# Fitting a helical minibinder to a Mesorhizobium cupin

How can a helix grip a surface that is greasy in the middle and polar at the edges? This site on a Mesorhizobium cupin poses that problem: its strands offer valine, isoleucine, leucine and aromatic side chains, while the surrounding loops carry charges. Our 79-residue minibinder meets it mainly with helices 1 and 3.

Target sequence: MTGSAKATLFIDNERVIVTEYRFAPGENTGWHRHGHDYVVVPLMDGKVKLLTKDGESFADMKKGAPYFRSEGVEHDVINANEGEYAFIEIELK

Starting binder: GSSHSEEENARFMEVMLEVAAEIFDELKEILKEGDQEKLDELYERFAEKFKERMPGVKENLVDVAFIVAIIMARIDLSE

This is the structural model for those sequences.
């Protein structure tokens, strides 16, 4: 990913990739396409702005509430909060 | 690429949250203690419970579910 979000790699083995993404207000992951199915675990309540080929939308994030996304999701994710935001991404190889 | 159906993914998430909830308090105590042997034993029970609800589930999905449970527990402990 080419955005301003800070990616911290915790695990990359034969089964999973576990990465933390942390970013300041208005910062973004950069446009990217997910090559694996993945689970996201938000580290705090908040919201993100999602930019896709179909336009923009917002997603509300609940601290500790994981959600699943399929391989092939292609988007840019922007911190739409007034403070720092972070989540853990777990990709399934 | 993914071969999972939307129904299979929804079922996986449902089972993950159910089994995590059943062992959540114990998981938190084990993580506070830092007892690896107890954590390994809890994983075995978690995996057994998971497979009872979702027979044929692949081992890497059970591993992912346990990792998610650990993350959820650490988030809760940080409050």
């Amino acid at each position: 990913m080419t955005g301003s979000a800070k990616a911290t790699l915790f695990i990359d083995n034969e089964r999973v990739i576990v990465t933390e993404y942390r970013f300041a207000p208005g910062e973004n992951t950069g446009w990217h396409r997910h090559g694996h199915d993945y689970v996201v675990v938000p580290l705090m309540d908040g919201k993100v702005k999602l930019l896709t080929k179909d336009g923009e939308s917002f997603a509300d994030m609940k601290k500790g509430a994981p959600y699943f996304r399929s391989e092939g999701v292609e988007h840019d994710v922007i911190n739409a909060n007034e403070g720092e935001y972070a989540f853990i991404e777990i990709e399934l190889k | 690429g993914s071969s999972h159906s939307e129904e299979e993914n929804a079922r996986f998430m449902e089972v993950m949250l159910e089994v995590a909830a059943e062992i959540f308090d114990e998981l938190k105590e084990i993580l506070k203690e830092g007892d690896q042997e107890k954590l390994d034993e809890l994983y075995e029970r978690f995996a057994e419970k998971f497979k009872e609800r979702m027979p044929g589930v692949k081992e890497n999905l059970v591993d992912v579910a346990f990792i998610v449970a650990i993350i959820m527990a650490r988030i809760d402990l940080s409050e």

Every structure here is computed, and every binding outcome is inferred from those models, with nothing measured. Each round makes replacements in the binder and compares the result with the reference, the best design so far.

## Helix 3 and the target's strands

Q: What does S2->V/I71->M/E79->Q do? Binder S2 grazes target D37 and E71, I71 rests on target V41, I88 and I90, and E79 forms a salt bridge with target K63.

A: The predicted effect is strongly negative. No reliable pose emerges, so the contacts cannot tell us which replacement is responsible.

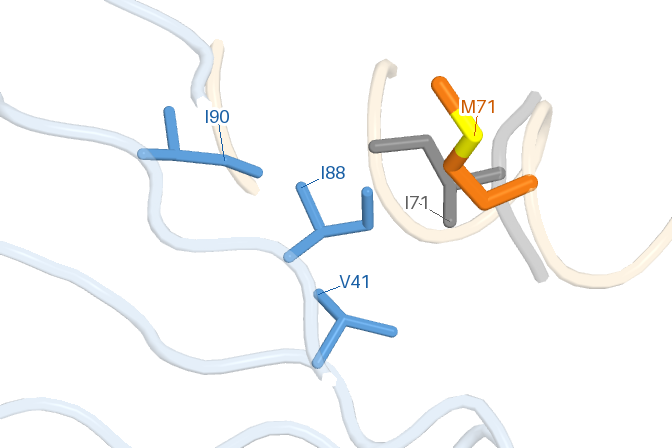
I71->M beside target V41, I88 and I90, with the old side chain gray, the new one orange and target residues blue. Only one of the repeated predictions is pictured each time, with dashes for its possible hydrogen bonds; some don't hold up in repeat predictions, and the text doesn't count them.

Q: What about I71->T alone, at that same patch of target V41, I88 and I90?

A: Predicted binding is reduced. Threonine reaches only V41, and the smaller, more polar side chain probably covers less of the hydrophobic patch in this design.

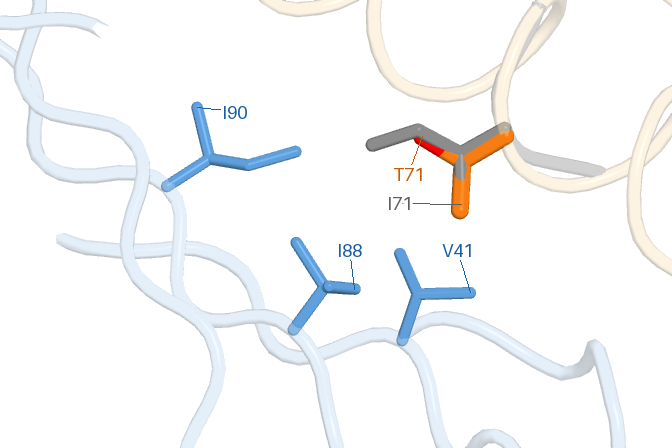
I71->T with target V41, I88 and I90.

## Around target F68 and L92

Q: Binder N9, in helix 1, lies against target F68. How does N9->K fare?

A: It is expected to enhance affinity greatly, and becomes the reference. Lysine keeps the F68 contact and adds a hydrogen bond to target S70. Its long carbon chain can plausibly lie along the ring while its tip reaches the hydroxyl.

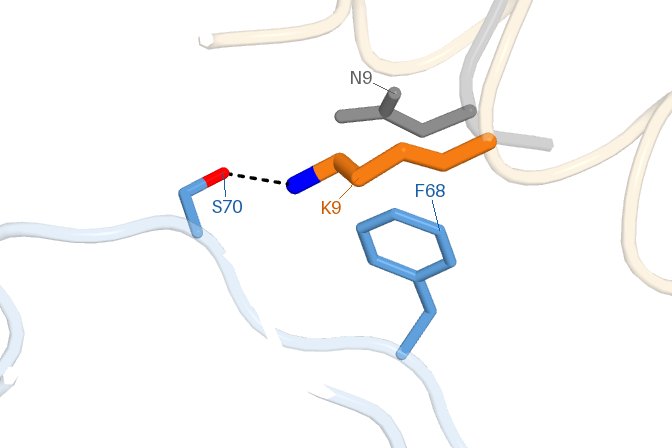
N9->K with target F68 and S70.

Q: What follows from M13->S/D63->A/V64->I? M13 covers target P66, Y67 and F68, D63 pairs with target R15, and V64 sits on target V39, I90 and L92.

A: This is computed to be highly unfavorable, and the binder finds no dependable placement. Less hydrophobic surface, a missing charge and added bulk could each contribute.

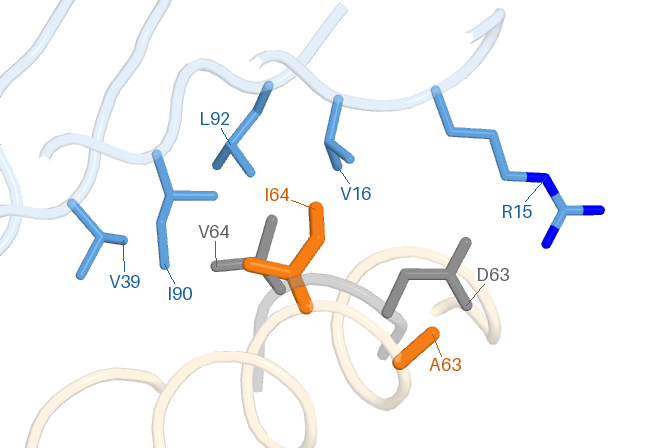
V64->I/D63->A with target R15, V16, V39, I90 and L92.

Q: K9 touches target F68 and hydrogen-bonds to target S70. What happens with K9->G?

A: Predicted binding is sharply reduced. Glycine hardly meets F68 and loses the S70 bond. Binder F12 also leaves F68, although M72 gains contact with target P66. The missing side chain likely matters, and glycine may loosen the helix too.

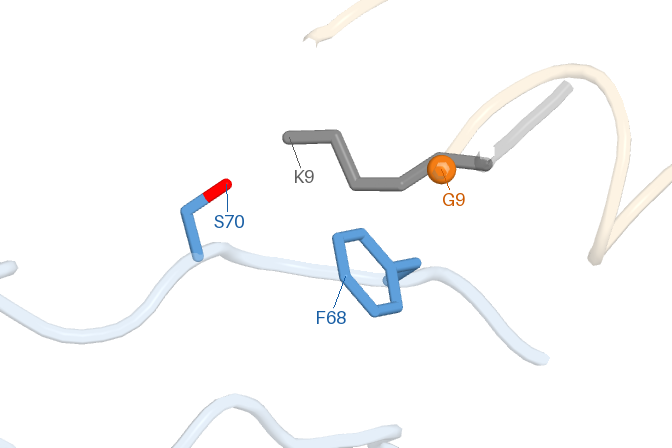
K9->G with target F68 and S70.

Q: How does V64->I/I71->L perform, where V64 contacts target V39, I90 and L92, and I71 contacts target V41 and I88?

A: The pair is predicted to impair binding severely, leaving no trustworthy pose. Both residues stay hydrophobic, so shape may be the issue, but neither is tested alone.

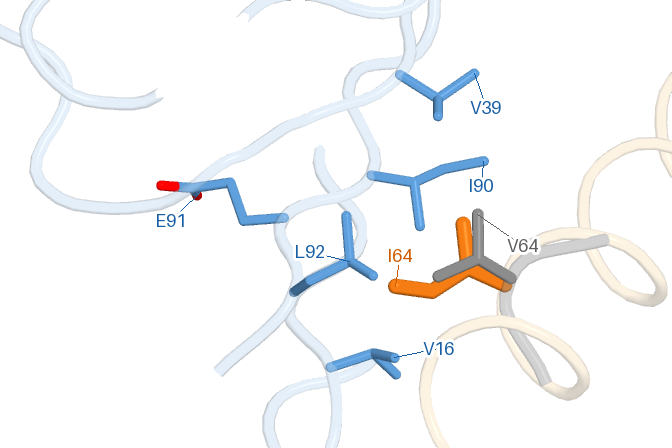
V64->I, with the variant overlaid on the reference pose, near target V16, V39, I90, E91 and L92.

Q: E59 lies against target R15 in a salt bridge, and L61 touches target F68 and L92. What does E59->D/L61->F bring?

A: The predicted effect is positive, and this is the new reference. Both positions keep their partners, while binder M72 gains target P66 and I67 loses target I90. Phenylalanine may fill its space better, or the shorter acid may sit better against R15; the contacts do not settle it.

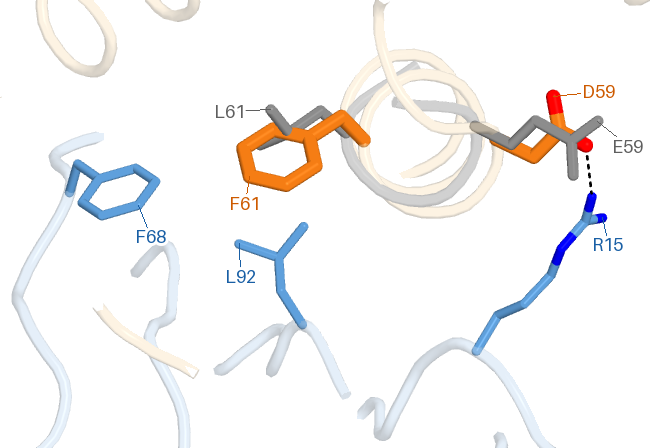
L61->F/E59->D with target R15, F68 and L92.

## The charged rim and the hydrophobic center

Q: D63 forms a salt bridge with target R15. How does the longer acid of D63->E compare?

A: It is computed to be unfavorable. Its own bridge survives, but binder D59 loses R15 and V64 loses target V39. The extra carbon may shift the arginine away from its second partner.

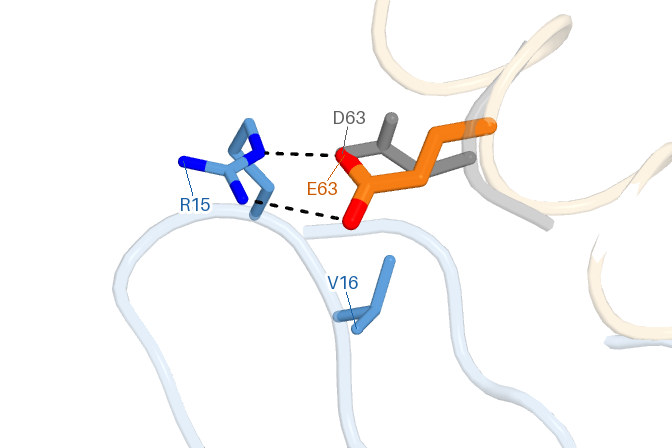
D63->E with target R15 and V16.

Q: What about D35->S/I71->T? Binder D35 has no lasting target contact, while I71 meets target V41, I88 and I90.

A: Predicted binding is essentially unchanged, so the reference stays. S35 remains uninvolved. This time threonine holds both V41 and I88, and binder I67 picks up I90, which may explain why the cost seen earlier disappears.

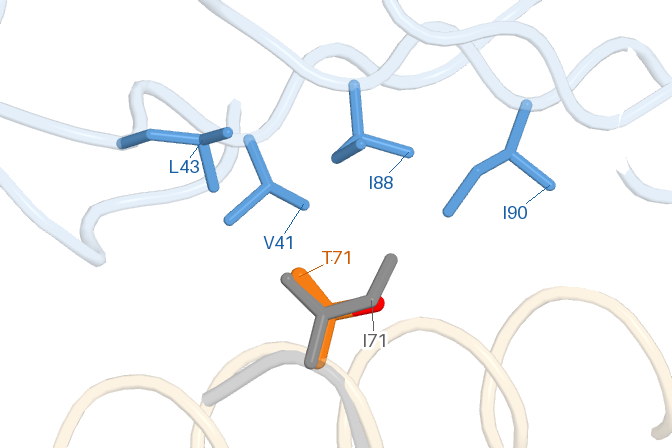
I71->T with target V41, L43, I88 and I90.

Q: F12 leans on target F68, and M13 on target P66, Y67 and F68. What does F12->P/M13->F do?

A: It is expected to reduce affinity substantially. The binder moves, neither new residue holds a steady contact, and K9 and M16 lose their partners. Binder L31 and L39 now meet target F10. Proline may distort helix 1, though the rigid ring at 13 could also be responsible.

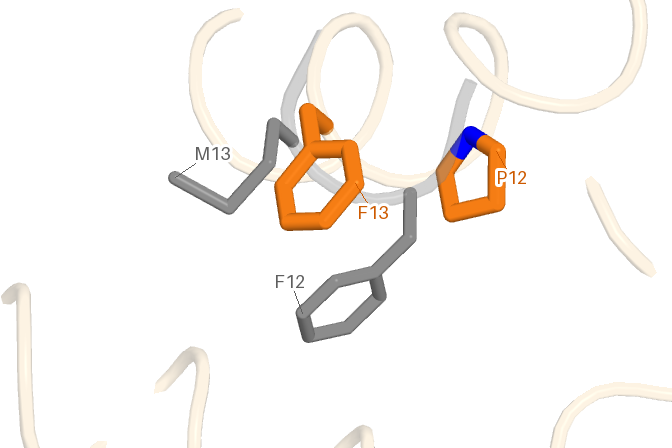
M13->F/F12->P, with the reference binder overlaid on the variant's pose and no target residue near enough to draw.

Q: What comes of M16->L/V68->A/I71->T? M16 touches target P66, binder V68 touches target V39, V41 and P66, and I71 touches target V41, I88 and I90.

A: The predicted effect is about neutral, and nothing is carried forward. L16 and A68 only brush the target, while T71 keeps V41 and I88. Binder I67 again takes up I90, perhaps offsetting the lighter packing.

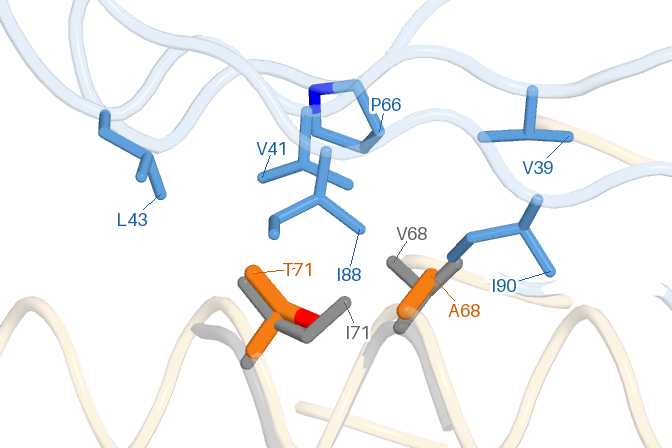
I71->T/V68->A with target V39, V41, L43, P66, I88 and I90.

Q: V64 nestles among target V16, V39, I90 and L92. How does V64->Y fare?

A: The predicted effect is strongly negative. Tyrosine merely skims V16, the binder shifts toward target F10, and K9 and F12 come off target F68. The space is probably too tight for an aromatic ring.

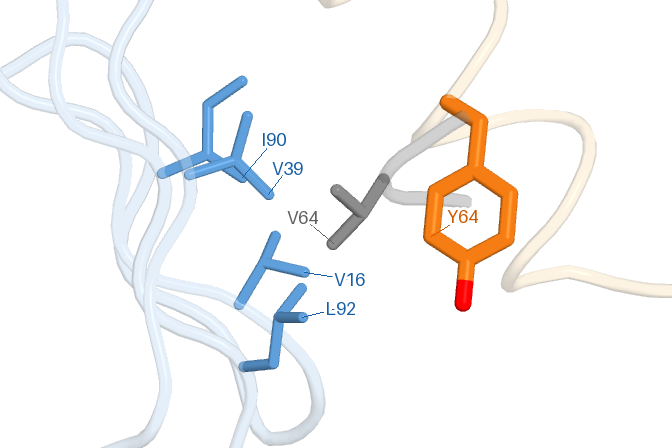
V64->Y with target V16, V39, I90 and L92.

## Helix 1 and the N-terminus

Q: M13 spans target P66, Y67 and F68. What happens with M13->Q, similar in length but polar?

A: Glutamine is predicted to impair binding severely. It hydrogen-bonds to the F68 backbone, and binder D59 gains a backbone hydrogen bond to target R15, but methionine's packing is gone. Those bonds apparently cannot repay the lost hydrophobic contact.

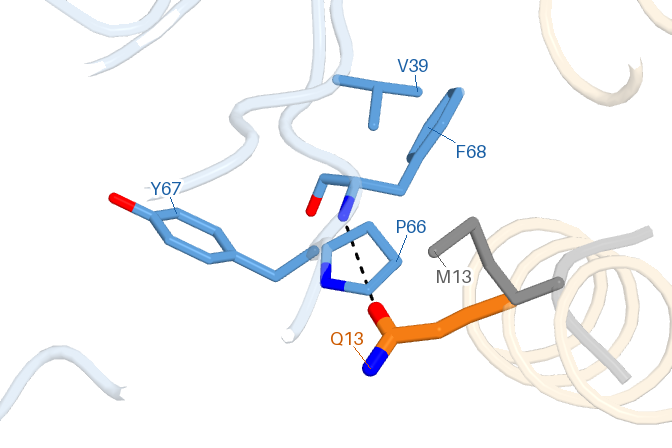
M13->Q with target V39, P66, Y67 and F68.

Q: What does K9->R do to a position that touches target F68 and bonds to target S70?

A: Predicted binding holds about level, and lysine stays. Arginine makes both interactions, suggesting that either long side chain with a donor at its tip will serve.

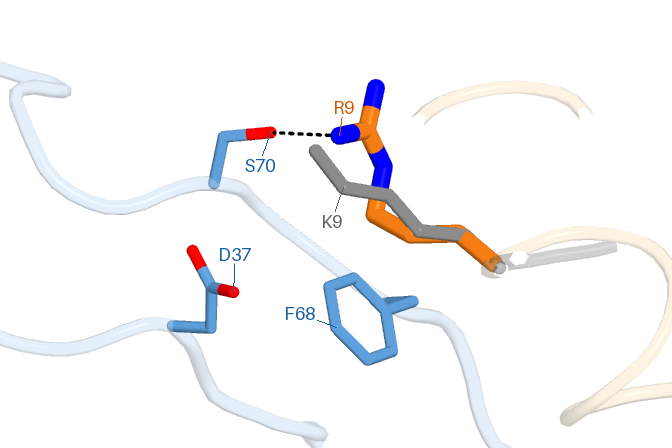
K9->R with target D37, F68 and S70.

Q: S2 now rests on target E71 and hydrogen-bonds to it through the backbone. What about S2->E?

A: Expected affinity changes little, and the reference stands. Glutamate only grazes target D37 and E71, so this terminal contact seems to contribute little.

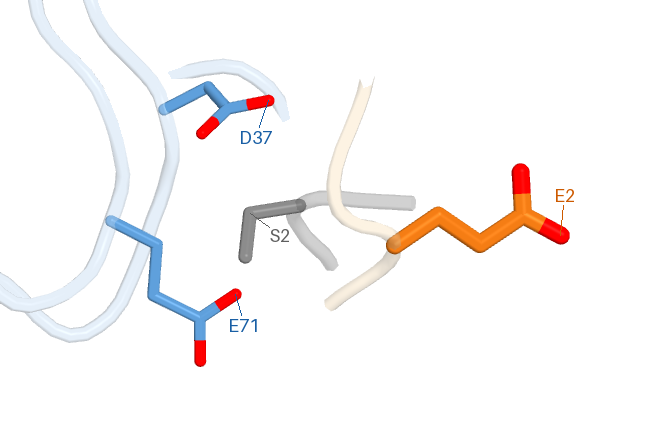
S2->E with target D37 and E71.

## The inner face of helix 3

Q: What does F24->M/V64->A/V68->A do? F24 has no steady target contact, V64 meets target V16, V39, I90 and L92, and V68 meets target V39, V41 and P66.

A: Predicted binding is improved, making this the reference. M24 stays off the target, A64 keeps only L92, and A68 lightly brushes V41 and I90. Binder I67 gains I90, while E79 loses its packing against target K63 but keeps the salt bridge. Smaller residues may let helix 3 settle more comfortably, though an effect of M24 on the binder's fold cannot be excluded.

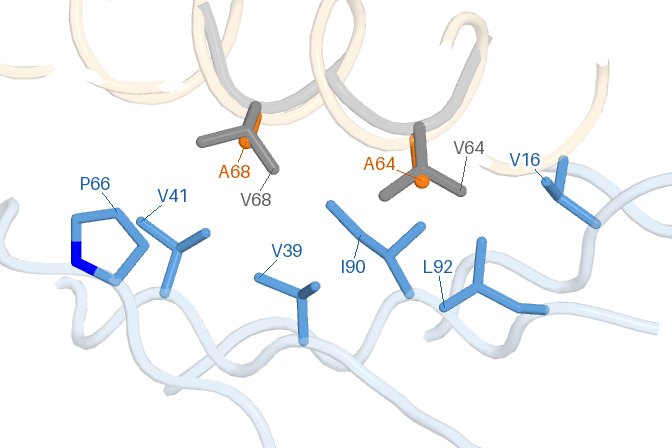
V64->A/V68->A with target V16, V39, V41, P66, I90 and L92.

Q: How does E8->D/I71->T compare? E8 makes no lasting target contact, and I71 covers target V41, I88 and I90.

A: Predicted binding is about the same, so neither replacement is kept. D8 stays uninvolved and threonine retains V41 and I88. Binder I67, already on I90 in the reference, may again soften the loss.

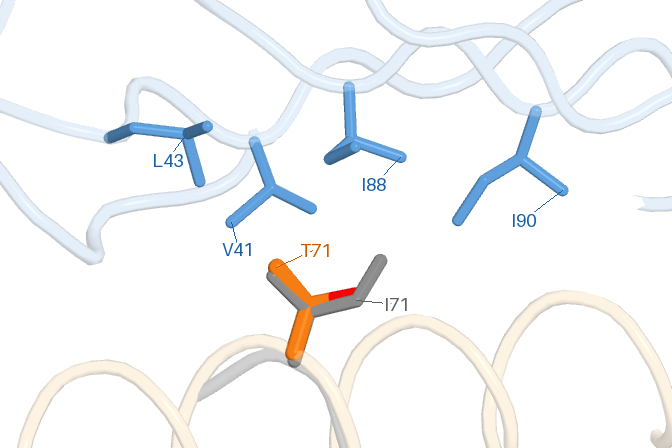
I71->T with target V41, L43, I88 and I90.

## What this target wants

The best design comes from round 16 and carries N9->K/F24->M/E59->D/L61->F/V64->A/V68->A. Its predicted binding is greatly improved over the start, and its interface is modelled with confidence.

Final binder: GSSHSEEEKARFMEVMLEVAAEIMDELKEILKEGDQEKLDELYERFAEKFKERMPGVKDNFVDAAFIAAIIMARIDLSE

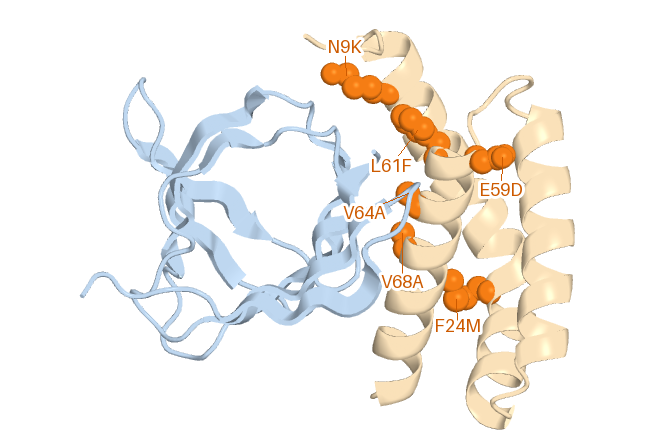
The whole final complex, with the target pale blue, the binder pale orange and side chains that differ from the start as orange spheres.

On helix 1, the predictions favor lysine or arginine at 9, reaching across target F68 to S70, and methionine at 13 over target P66, Y67 and F68. Binder F12, M16 and L17 complete that hydrophobic cover.

On helix 3, they favor aspartate over glutamate at 63, opposite target R15, with N60 bonding to the target's K93 backbone. The best design puts D59 by R15, F61 on target F68 and L92, and alanines at 64 and 68, though these gains all came in combinations. Binder I67 and I71 cover the patch around target I90, with threonine tolerated at 71 in the later designs. Farther along, binder I75 and E79 meet target K63.

The models argue against glycine at 9, a polar residue at 13, proline at 12 together with phenylalanine at 13, and extra bulk at 64. Overall, they favor hydrophobic contact that fits without crowding, edged by polar side chains of the length their partners need.